Designing a minibinder for the zinc-binding loop region of a lancelet protein

An exposed helix is an awkward thing to bind, because its nonpolar side chains sit among polar and charged ones, and a partner has to cover the former without stranding the latter away from water. That was the problem posed by this site on the zinc-binding loop region of a homing endonuclease domain-containing protein from Branchiostoma floridae. Nothing here was measured; every structure and every effect on binding is a prediction.

The target sequence was: MAAFYRQRPSNVQEASLRYRIVTKTFVSAEGCIIWKGARTRKGYGKMKVTSGGREETLSPHRLLYFLDSGLDNLDPTMQVSHLCHEKRCVNLAHLSLEQNVVNQQRKNCFAEKHCMGHPQHPDCIIIH

The starting design, a 63-residue minibinder, was: MTRREAALFKFVAQAQRAARNGRPLSAEDFTREELEELMEVVRDNPELFSQAQFDEVRRLLEQ

The two are predicted to dock like this:
């Protein structure tokens, strides 16, 4: 687990991180908020965060979700899934904190271009 | 939330709006007191803010 997610940042650090994210995004025609910064080989966003003199690479969508959630920490076994299936998206309305099994179900929904439903979790967002 | 923190989150919201509109931040969107608070917090936390963020706040103050 990234050390950053073990506790909440200060309000000043939170604002700094939010600024970095929001100034590197644009809104797509489909309503996604697209990260324009660095990406992993698998296509997810990435950004370097320094805290306490130590540098970590974090995902902008997972980071923004955590900042907005009010959670004291973010469970490393949980995934922040994209409901819209756009890996660069940081639109909080398109994100869901869930177990891996739910995320696997969403891959089937994407392949079938139809949401099959996810008990106790939001439906996928079908974007053309 | 402190006055300083409120100024910071307003700065983030305005930066988001500016980025989405393709326009720079404007001093007209802030009070002088808010800009002075922003300058102090950026100066006091150099490990959290880049030179570019510092320069942006300074530009707004000088308008």
């Amino acid at each position: 687990m990234a050390a950053f997610y073990r506790q909440r940042p200060s309000n000043v650090q939170e604002a700094s991180l939010r600024y970095r994210i929001v100034t590197k995004t644009f809104v797509s025609a489909e309503g996604c908020i697209i990260w324009k910064g660095a990406r992993t080989r698998k296509g997810y966003g990435k950004m370097k965060v320094t805290s306490g003199g130590r540098e970590e690479t974090l995902s902008p969508h997972r980071l923004l979700y955590f900042l907005d959630s009010g959670l004291d920490n973010l469970d490393p076994t949980m995934q922040v899934s994209h409901l819209c299936h756009e890996k660069r998206c940081v639109n909080l309305a398109h994100l869901s904190l869930e177990q891996n099994v739910v995320n696997q179900q969403r891959k089937n929904c994407f392949a079938e271009k139809h949401c099959m439903g996810h008990p106790q979790h939001p439906d996928c967002i079908i974007i053309h | 939330m402190t006055r300083r923190e409120a100024a910071l989150f307003k700065f983030v919201a305005q930066a988001q709006r500016a980025a989405r509109n393709g326009r720079p931040l404007s001093a007209e969107d802030f009070t002088r007191e808010e800009l002075e608070e922003l300058m102090e917090v950026v100066r006091d936390n150099p490990e959290l803010f880049s030179q570019a963020q510092f320069d942006e706040v300074r530009r707004l103050l000088e308008q």

The binder's first helix lay along the target helix that carries Val12, Ala15, Tyr19 and Val22. Binder Val41, in the second helix, gathered around target Val12 together with Asn45, Leu48 and Phe49 of the following loop, while binder Gln53 reached target Tyr19 from the third helix. Each trial was made from the running best and compared with it.

Trial 1 put glutamate in place of Asp44, in the binder's second helix, and the predicted outcome against the starting design was a gain. Neither residue had a lasting contact with the target, and neighbouring binder Asn45 stopped touching target Val12. The mutation kept the charge and added a methylene group, but the contacts did not explain why that helped. Glu44 was carried forward.

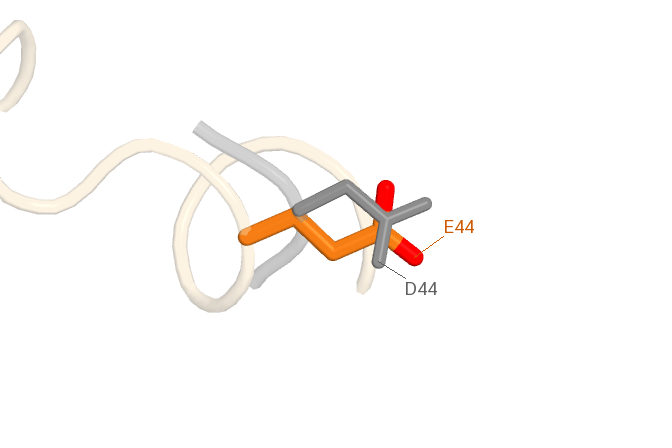
Glutamate in place of binder Asp44, with the old side chain gray and the new one orange; target residues, blue in these close-ups, are too distant to appear here. Dashes in these pictures mark polar contacts in a single prediction; the description keeps to bonds found in a majority of the models.

Trial 2 put serine in place of Ala15 and asparagine in place of Arg20, both in the binder's first helix. This variant's affinity was estimated to be far lower than that of the running best. Ser15 still sat against target Tyr19, and Asn20 rested on target Val27, where the arginine had only grazed target Ile33. A hydroxyl pressed against an aromatic ring may lose water without gaining a good hydrogen bond, although either mutation could have been responsible. Both were dropped.

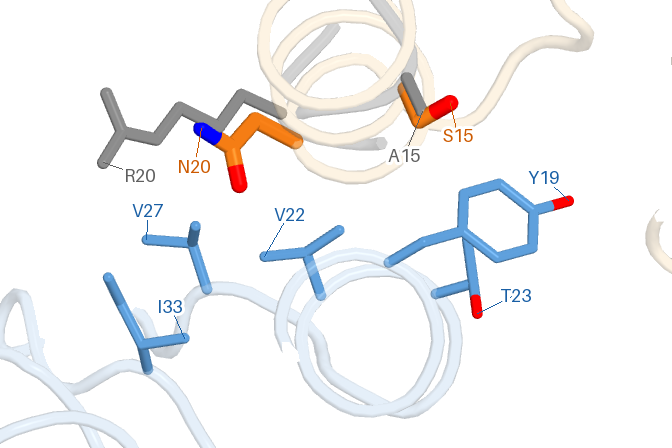
Serine in place of binder Ala15 and asparagine in place of Arg20, with target Tyr19, Val22, Thr23, Val27 and Ile33.

In trial 3, as far as predicted binding went, tyrosine in place of binder Phe9 was detrimental. The phenylalanine, in the first helix, had lain across target Asn11, Glu14 and Ala15, whereas the tyrosine settled on nothing. Binder Glu5 also lost its packing against target Asn11. In exchange, binder Asn45 returned to target Val12 and binder Gln53 formed hydrogen bonds with target Ser16, apparently without making up the difference. Phe9 stayed.

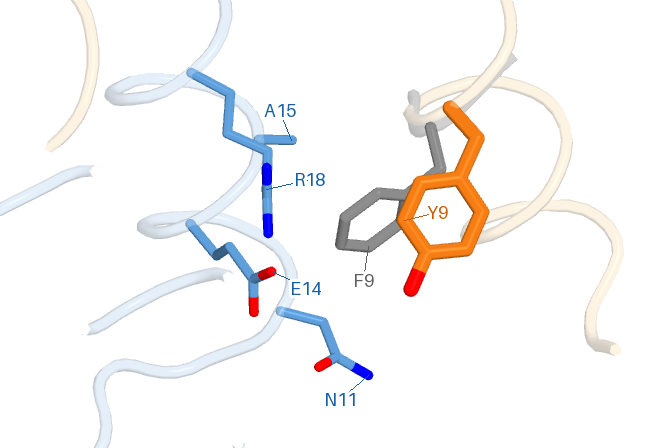
Tyrosine in place of binder Phe9, beside target Asn11, Glu14, Ala15 and Arg18.

Trial 4 examined isoleucine in place of binder Leu8 together with serine in place of Gln53. Modelled binding was greatly diminished. Leu8 had reached from the first helix to target Val12 and Ala15, and Gln53 had leaned on target Tyr19, but the variant could not be placed reliably on the target. One mutation reshaped a nonpolar contact and the other shortened a polar side chain, and this trial could not separate them. Neither was kept.

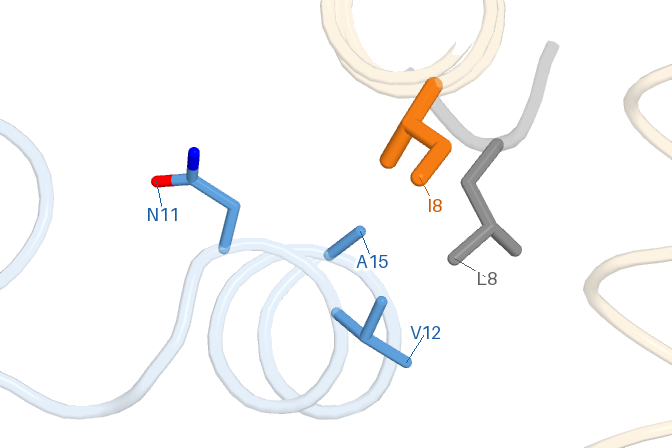
Isoleucine in place of binder Leu8, with target Asn11, Val12 and Ala15.

Trial 5 put arginine in place of binder Phe9 and glutamate in place of Ala52, and the computed outcome was a gain. Arg9 gave up the ring's contacts with target Asn11, Glu14 and Ala15, while position 52, in the third helix, had no stable contact before or after. Binder Asn45 regained target Val12, binder Gln53 hydrogen-bonded to the side chain and backbone of target Ser16, and the binder's own Val12 came off target Tyr19.

The same new contacts had appeared with Tyr9, so they could not by themselves explain the improvement. Arginine may have suited this polar edge because target Glu14 was nearby, though no persistent salt bridge appeared. Both mutations were carried forward.

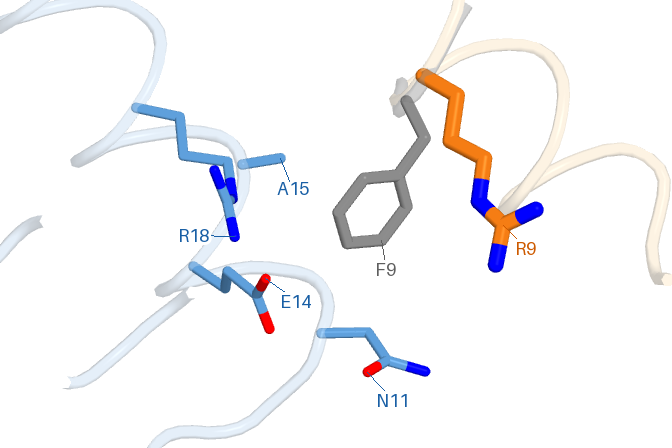
Arginine in place of binder Phe9, near target Asn11, Glu14, Ala15 and Arg18.

Trial 6 combined isoleucine in place of binder Leu8 with glycine in place of Ala19. The estimated affinity fell far below that of the running best. Leu8 had covered target Val12 and Ala15, and Ala19, further along the first helix, had touched target Thr23; the variant had no dependable bound arrangement. Glycine removes a methyl group and tends to loosen helices, but its share of the loss was unknown. The pair was discarded.

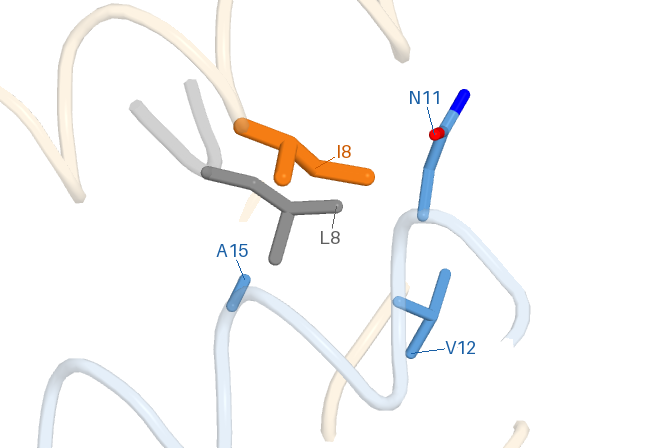
Isoleucine in place of binder Leu8, facing target Asn11, Val12 and Ala15.

In trial 7, isoleucine in place of binder Leu8, on its own, was predicted to be highly detrimental. Again no trustworthy complex emerged, so this mutation was enough to account for the losses in trials 4 and 6. Isoleucine has the same atoms as leucine but branches next to the backbone, which suggested that the fit against target Val12 and Ala15 depended on shape as well as hydrophobicity. Leu8 was retained.

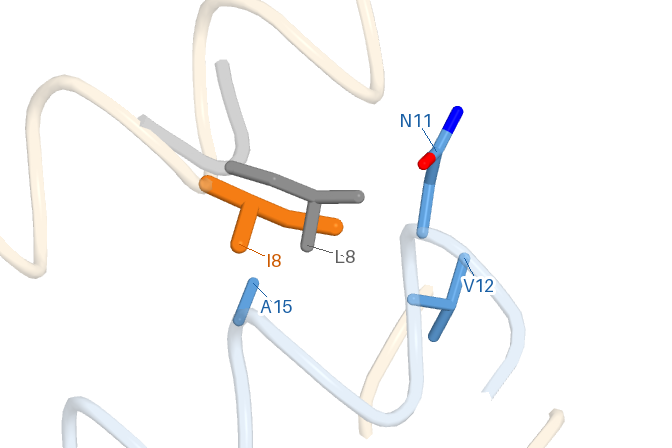
Target Asn11, Val12 and Ala15 around isoleucine in place of binder Leu8.

Trial 8 looked at threonine in place of binder Ala19, and predicted binding was enhanced by it. Both residues lay against target Thr23, so the partner was unchanged. Threonine's extra methyl and hydroxyl plausibly filled out the contact with this partly polar patch, although no new hydrogen bond was seen. Thr19 joined Arg9, Glu44 and Glu52 in the running best.

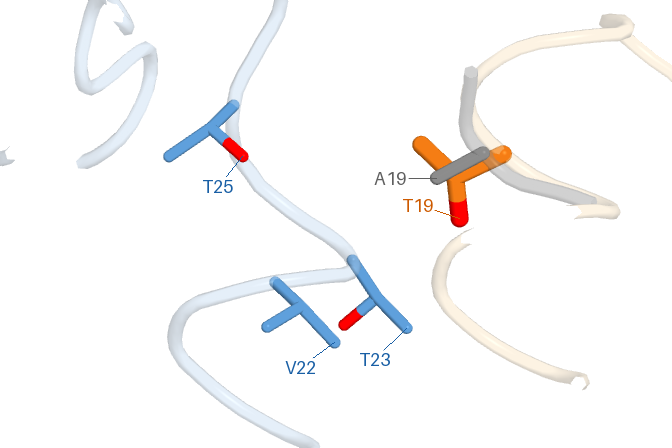
Threonine in place of binder Ala19, with target Val22, Thr23 and Thr25.

Trial 9 put phenylalanine in place of binder Val41, and the modelled outcome was a large loss. The valine had met target Val12 from the second helix, whereas the variant found no convincing position on the target. Binder Leu8, Leu48 and Phe49 already crowded around that same target residue, so there was probably no room for another ring. Val41 stayed.

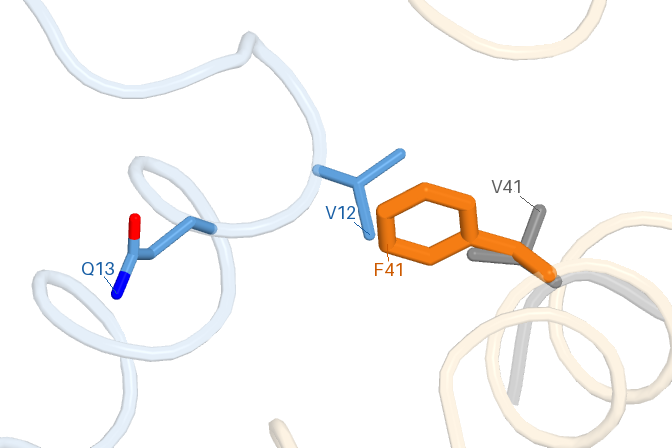
Phenylalanine in place of binder Val41, with the variant laid onto the earlier design's pose beside target Val12 and Gln13.

Trial 10 put glycine in place of binder Ala27, and the variant's affinity was estimated to be close to that of the running best. This loop position made no sustained contact with the target in either form, so the lost methyl presumably had little to do with binding. The mutation was not adopted.

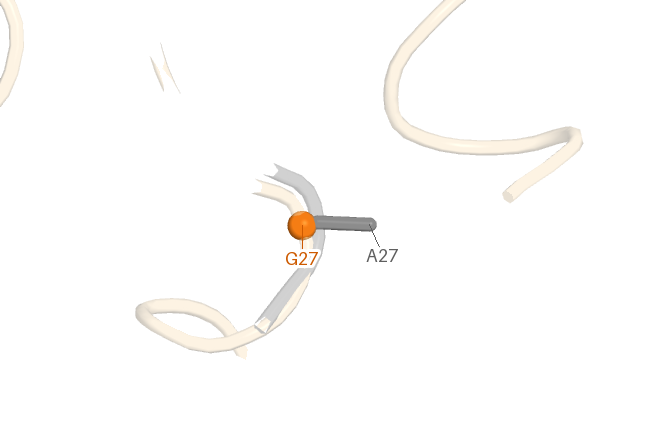
Glycine in place of binder Ala27, with no target residue close enough to draw.

In trial 11, leucine in place of binder Arg20 was neutral for predicted binding. The arginine had rested on target Val27, a strand residue, and leucine kept that contact while adding target Ile33. A nonpolar side chain matches those partners chemically, but the extra contact brought no clear benefit, perhaps because it lay at the rim of the site. Arg20 remained.

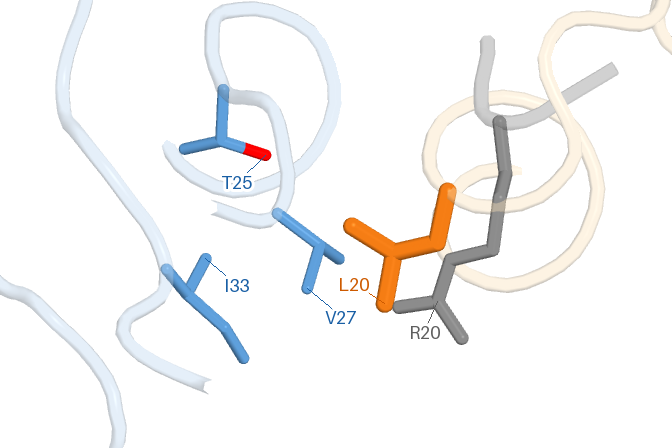
Leucine in place of binder Arg20, with target Thr25, Val27 and Ile33.

Trial 12 examined isoleucine in place of Val41 and glutamine in place of Arg43, both in the binder's second helix. Computed binding was essentially unaffected. Ile41 touched target Val12 just as valine had, and position 43 engaged nothing on the target with or without its charge. Position 41 thus seemed able to take one more carbon, though not a phenyl ring. Neither mutation was kept.

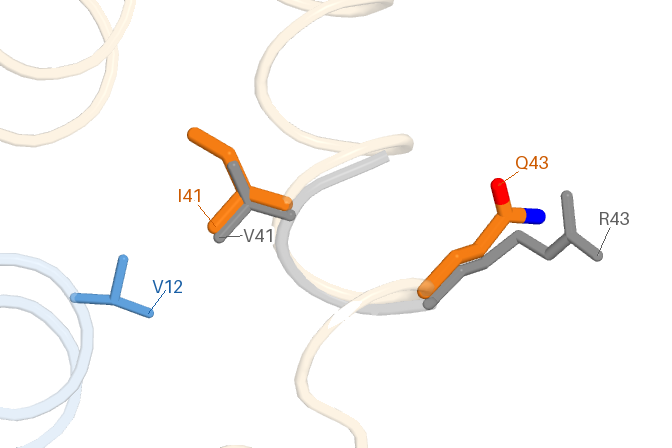
Isoleucine in place of binder Val41 and glutamine in place of Arg43, with target Val12.

Trial 13 put isoleucine in place of binder Val42, and the predicted outcome was a wash. Unlike its neighbour Val41, this second-helix position held no lasting contact with the target before or after. A conservative swap there apparently changed little, and the running best stood.

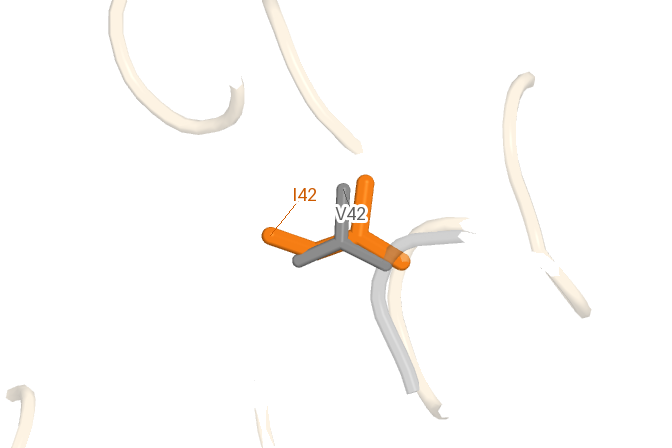
Isoleucine in place of binder Val42, with no target residue within drawing range.

Trial 14 put lysine in place of binder Gln16, in the first helix, and the estimated affinity was far lower than that of the running best. Glutamine had lain against target Val22; lysine instead met target Arg18 and Asp68, and the binder shifted. Binder Leu8 left target Ala15, binder Val12 left target Arg18, and binder Ala15 moved from target Tyr19 to Arg18.

New contacts, from binder Phe11 to target Ala15 and from binder Ala18 to target Val22, did not compensate. A charge may have been less comfortable than a neutral amide beside a valine, drawing the helix out of register toward the aspartate. Gln16 was retained.

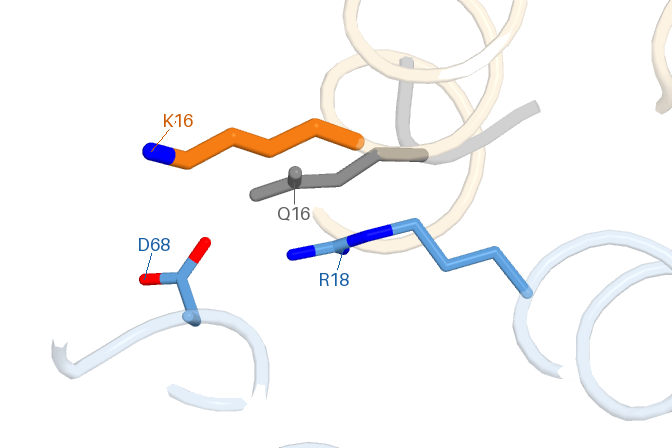
Lysine in place of binder Gln16, with the old binder laid onto the new pose beside target Arg18 and Asp68.

In trial 15, phenylalanine in place of binder Arg9 with glycine in place of Ala27 was detrimental to predicted binding. The ring recovered the contacts with target Asn11, Glu14 and Ala15 that arginine lacked, while position 27 stayed clear of the target. Since Gly27 alone had been neutral and Glu52 was still present, the loss pointed to position 9. Covering polar groups with a ring may have cost more than the packing returned. Both mutations were dropped.

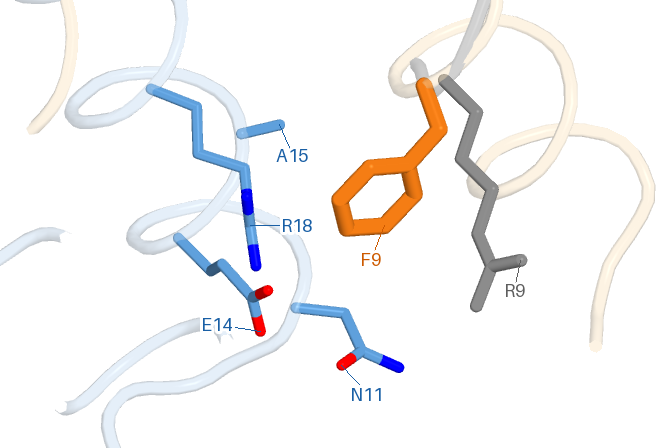
Phenylalanine in place of binder Arg9, with target Asn11, Glu14, Ala15 and Arg18.

Trial 16 looked at isoleucine in place of binder Val41 with arginine in place of Pro46, and modelled binding was about unchanged. Isoleucine again preserved the contact with target Val12. Position 46, in the loop, had no regular partner on the target as proline or as arginine, which may be why so large a chemical change mattered so little. The pair was not carried forward.

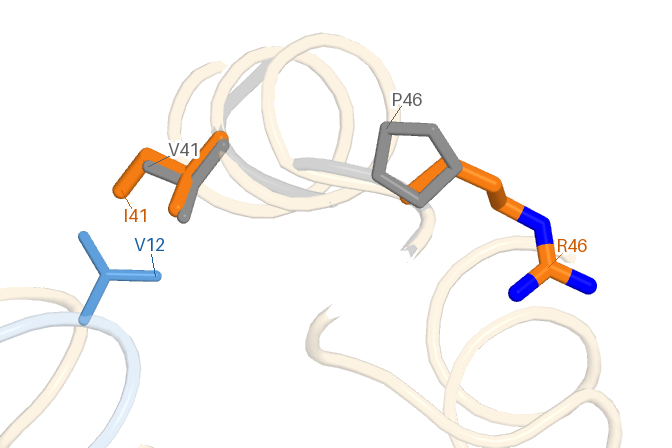
Isoleucine in place of binder Val41 and arginine in place of Pro46, with target Val12.

Trial 17 put serine in place of binder Ala15 and isoleucine in place of Val41, and the computed outcome was a large loss. The binder sat differently: position 15 left target Tyr19 and only brushed target Val12, while position 41 went from target Val12 to Tyr19. Ile41 had been tolerated in its other pairings, whereas both variants with Ser15 fared badly. That made the hydroxyl the likelier cause, though serine was never tested alone. Neither mutation was kept.

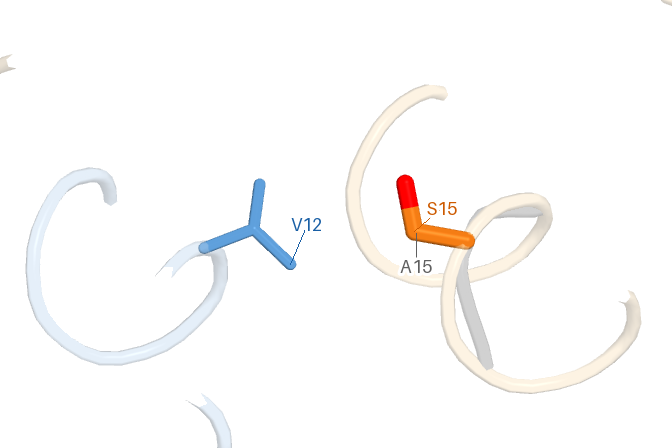
Serine in place of binder Ala15, with the old binder laid onto the new pose near target Val12.

Trial 18 put alanine in place of binder Leu8, and the variant's affinity was estimated to be far below that of the running best. No reliable complex was obtained. A methyl group probably could not span target Val12 and Ala15 as leucine had, so this position appeared to need leucine's reach as well as its branching pattern. Leu8 stayed.

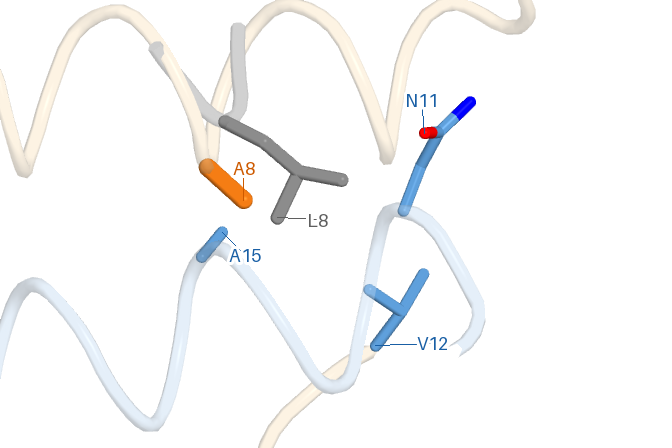
Alanine in place of binder Leu8, with target Asn11, Val12 and Ala15.

The overall best was the design from trial 8, carrying Arg9, Thr19, Glu44 and Glu52. It was predicted to bind far better than the starting design, and its interface was modelled with confidence.

Its sequence was: MTRREAALRKFVAQAQRATRNGRPLSAEDFTREELEELMEVVRENPELFSQEQFDEVRRLLEQ

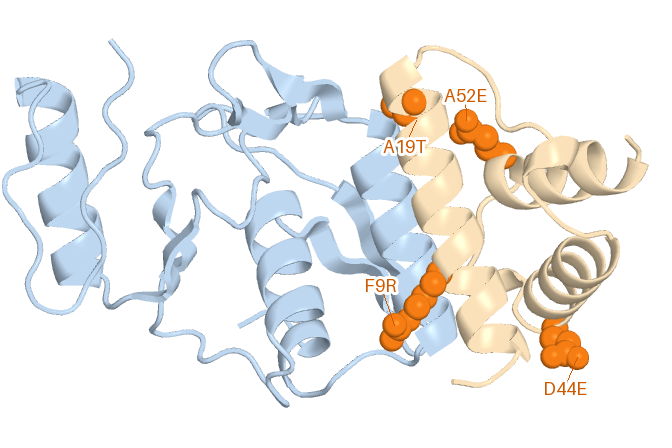
The whole final complex, with the target pale blue, the binder pale orange and the side chains that differ from the start as orange spheres.

The predictions favored a snug, mostly nonpolar cluster around target Val12, built from binder Leu8, Asn45, Leu48, Phe49 and valine or isoleucine at 41. Along the binder's first helix, they favored a small nonpolar Ala15 beside Phe11 on target Tyr19, a neutral Gln16 on target Val22, and threonine over alanine at 19 against target Thr23. Hydrogen bonds from binder Glu5 to target Asn11, and from binder Gln53 and the Leu48 backbone to target Ser16, served the polar groups, though their worth was not tested separately.

At the edges, the predictions leaned toward arginine over an aromatic ring at binder position 9 and accepted arginine or leucine at 20, so extra contacts were no guarantee of a gain. What they disfavored most in the binder was shortening or rebranching Leu8, a bulky ring at 41, lysine at 16 and, probably, a hydroxyl at 15.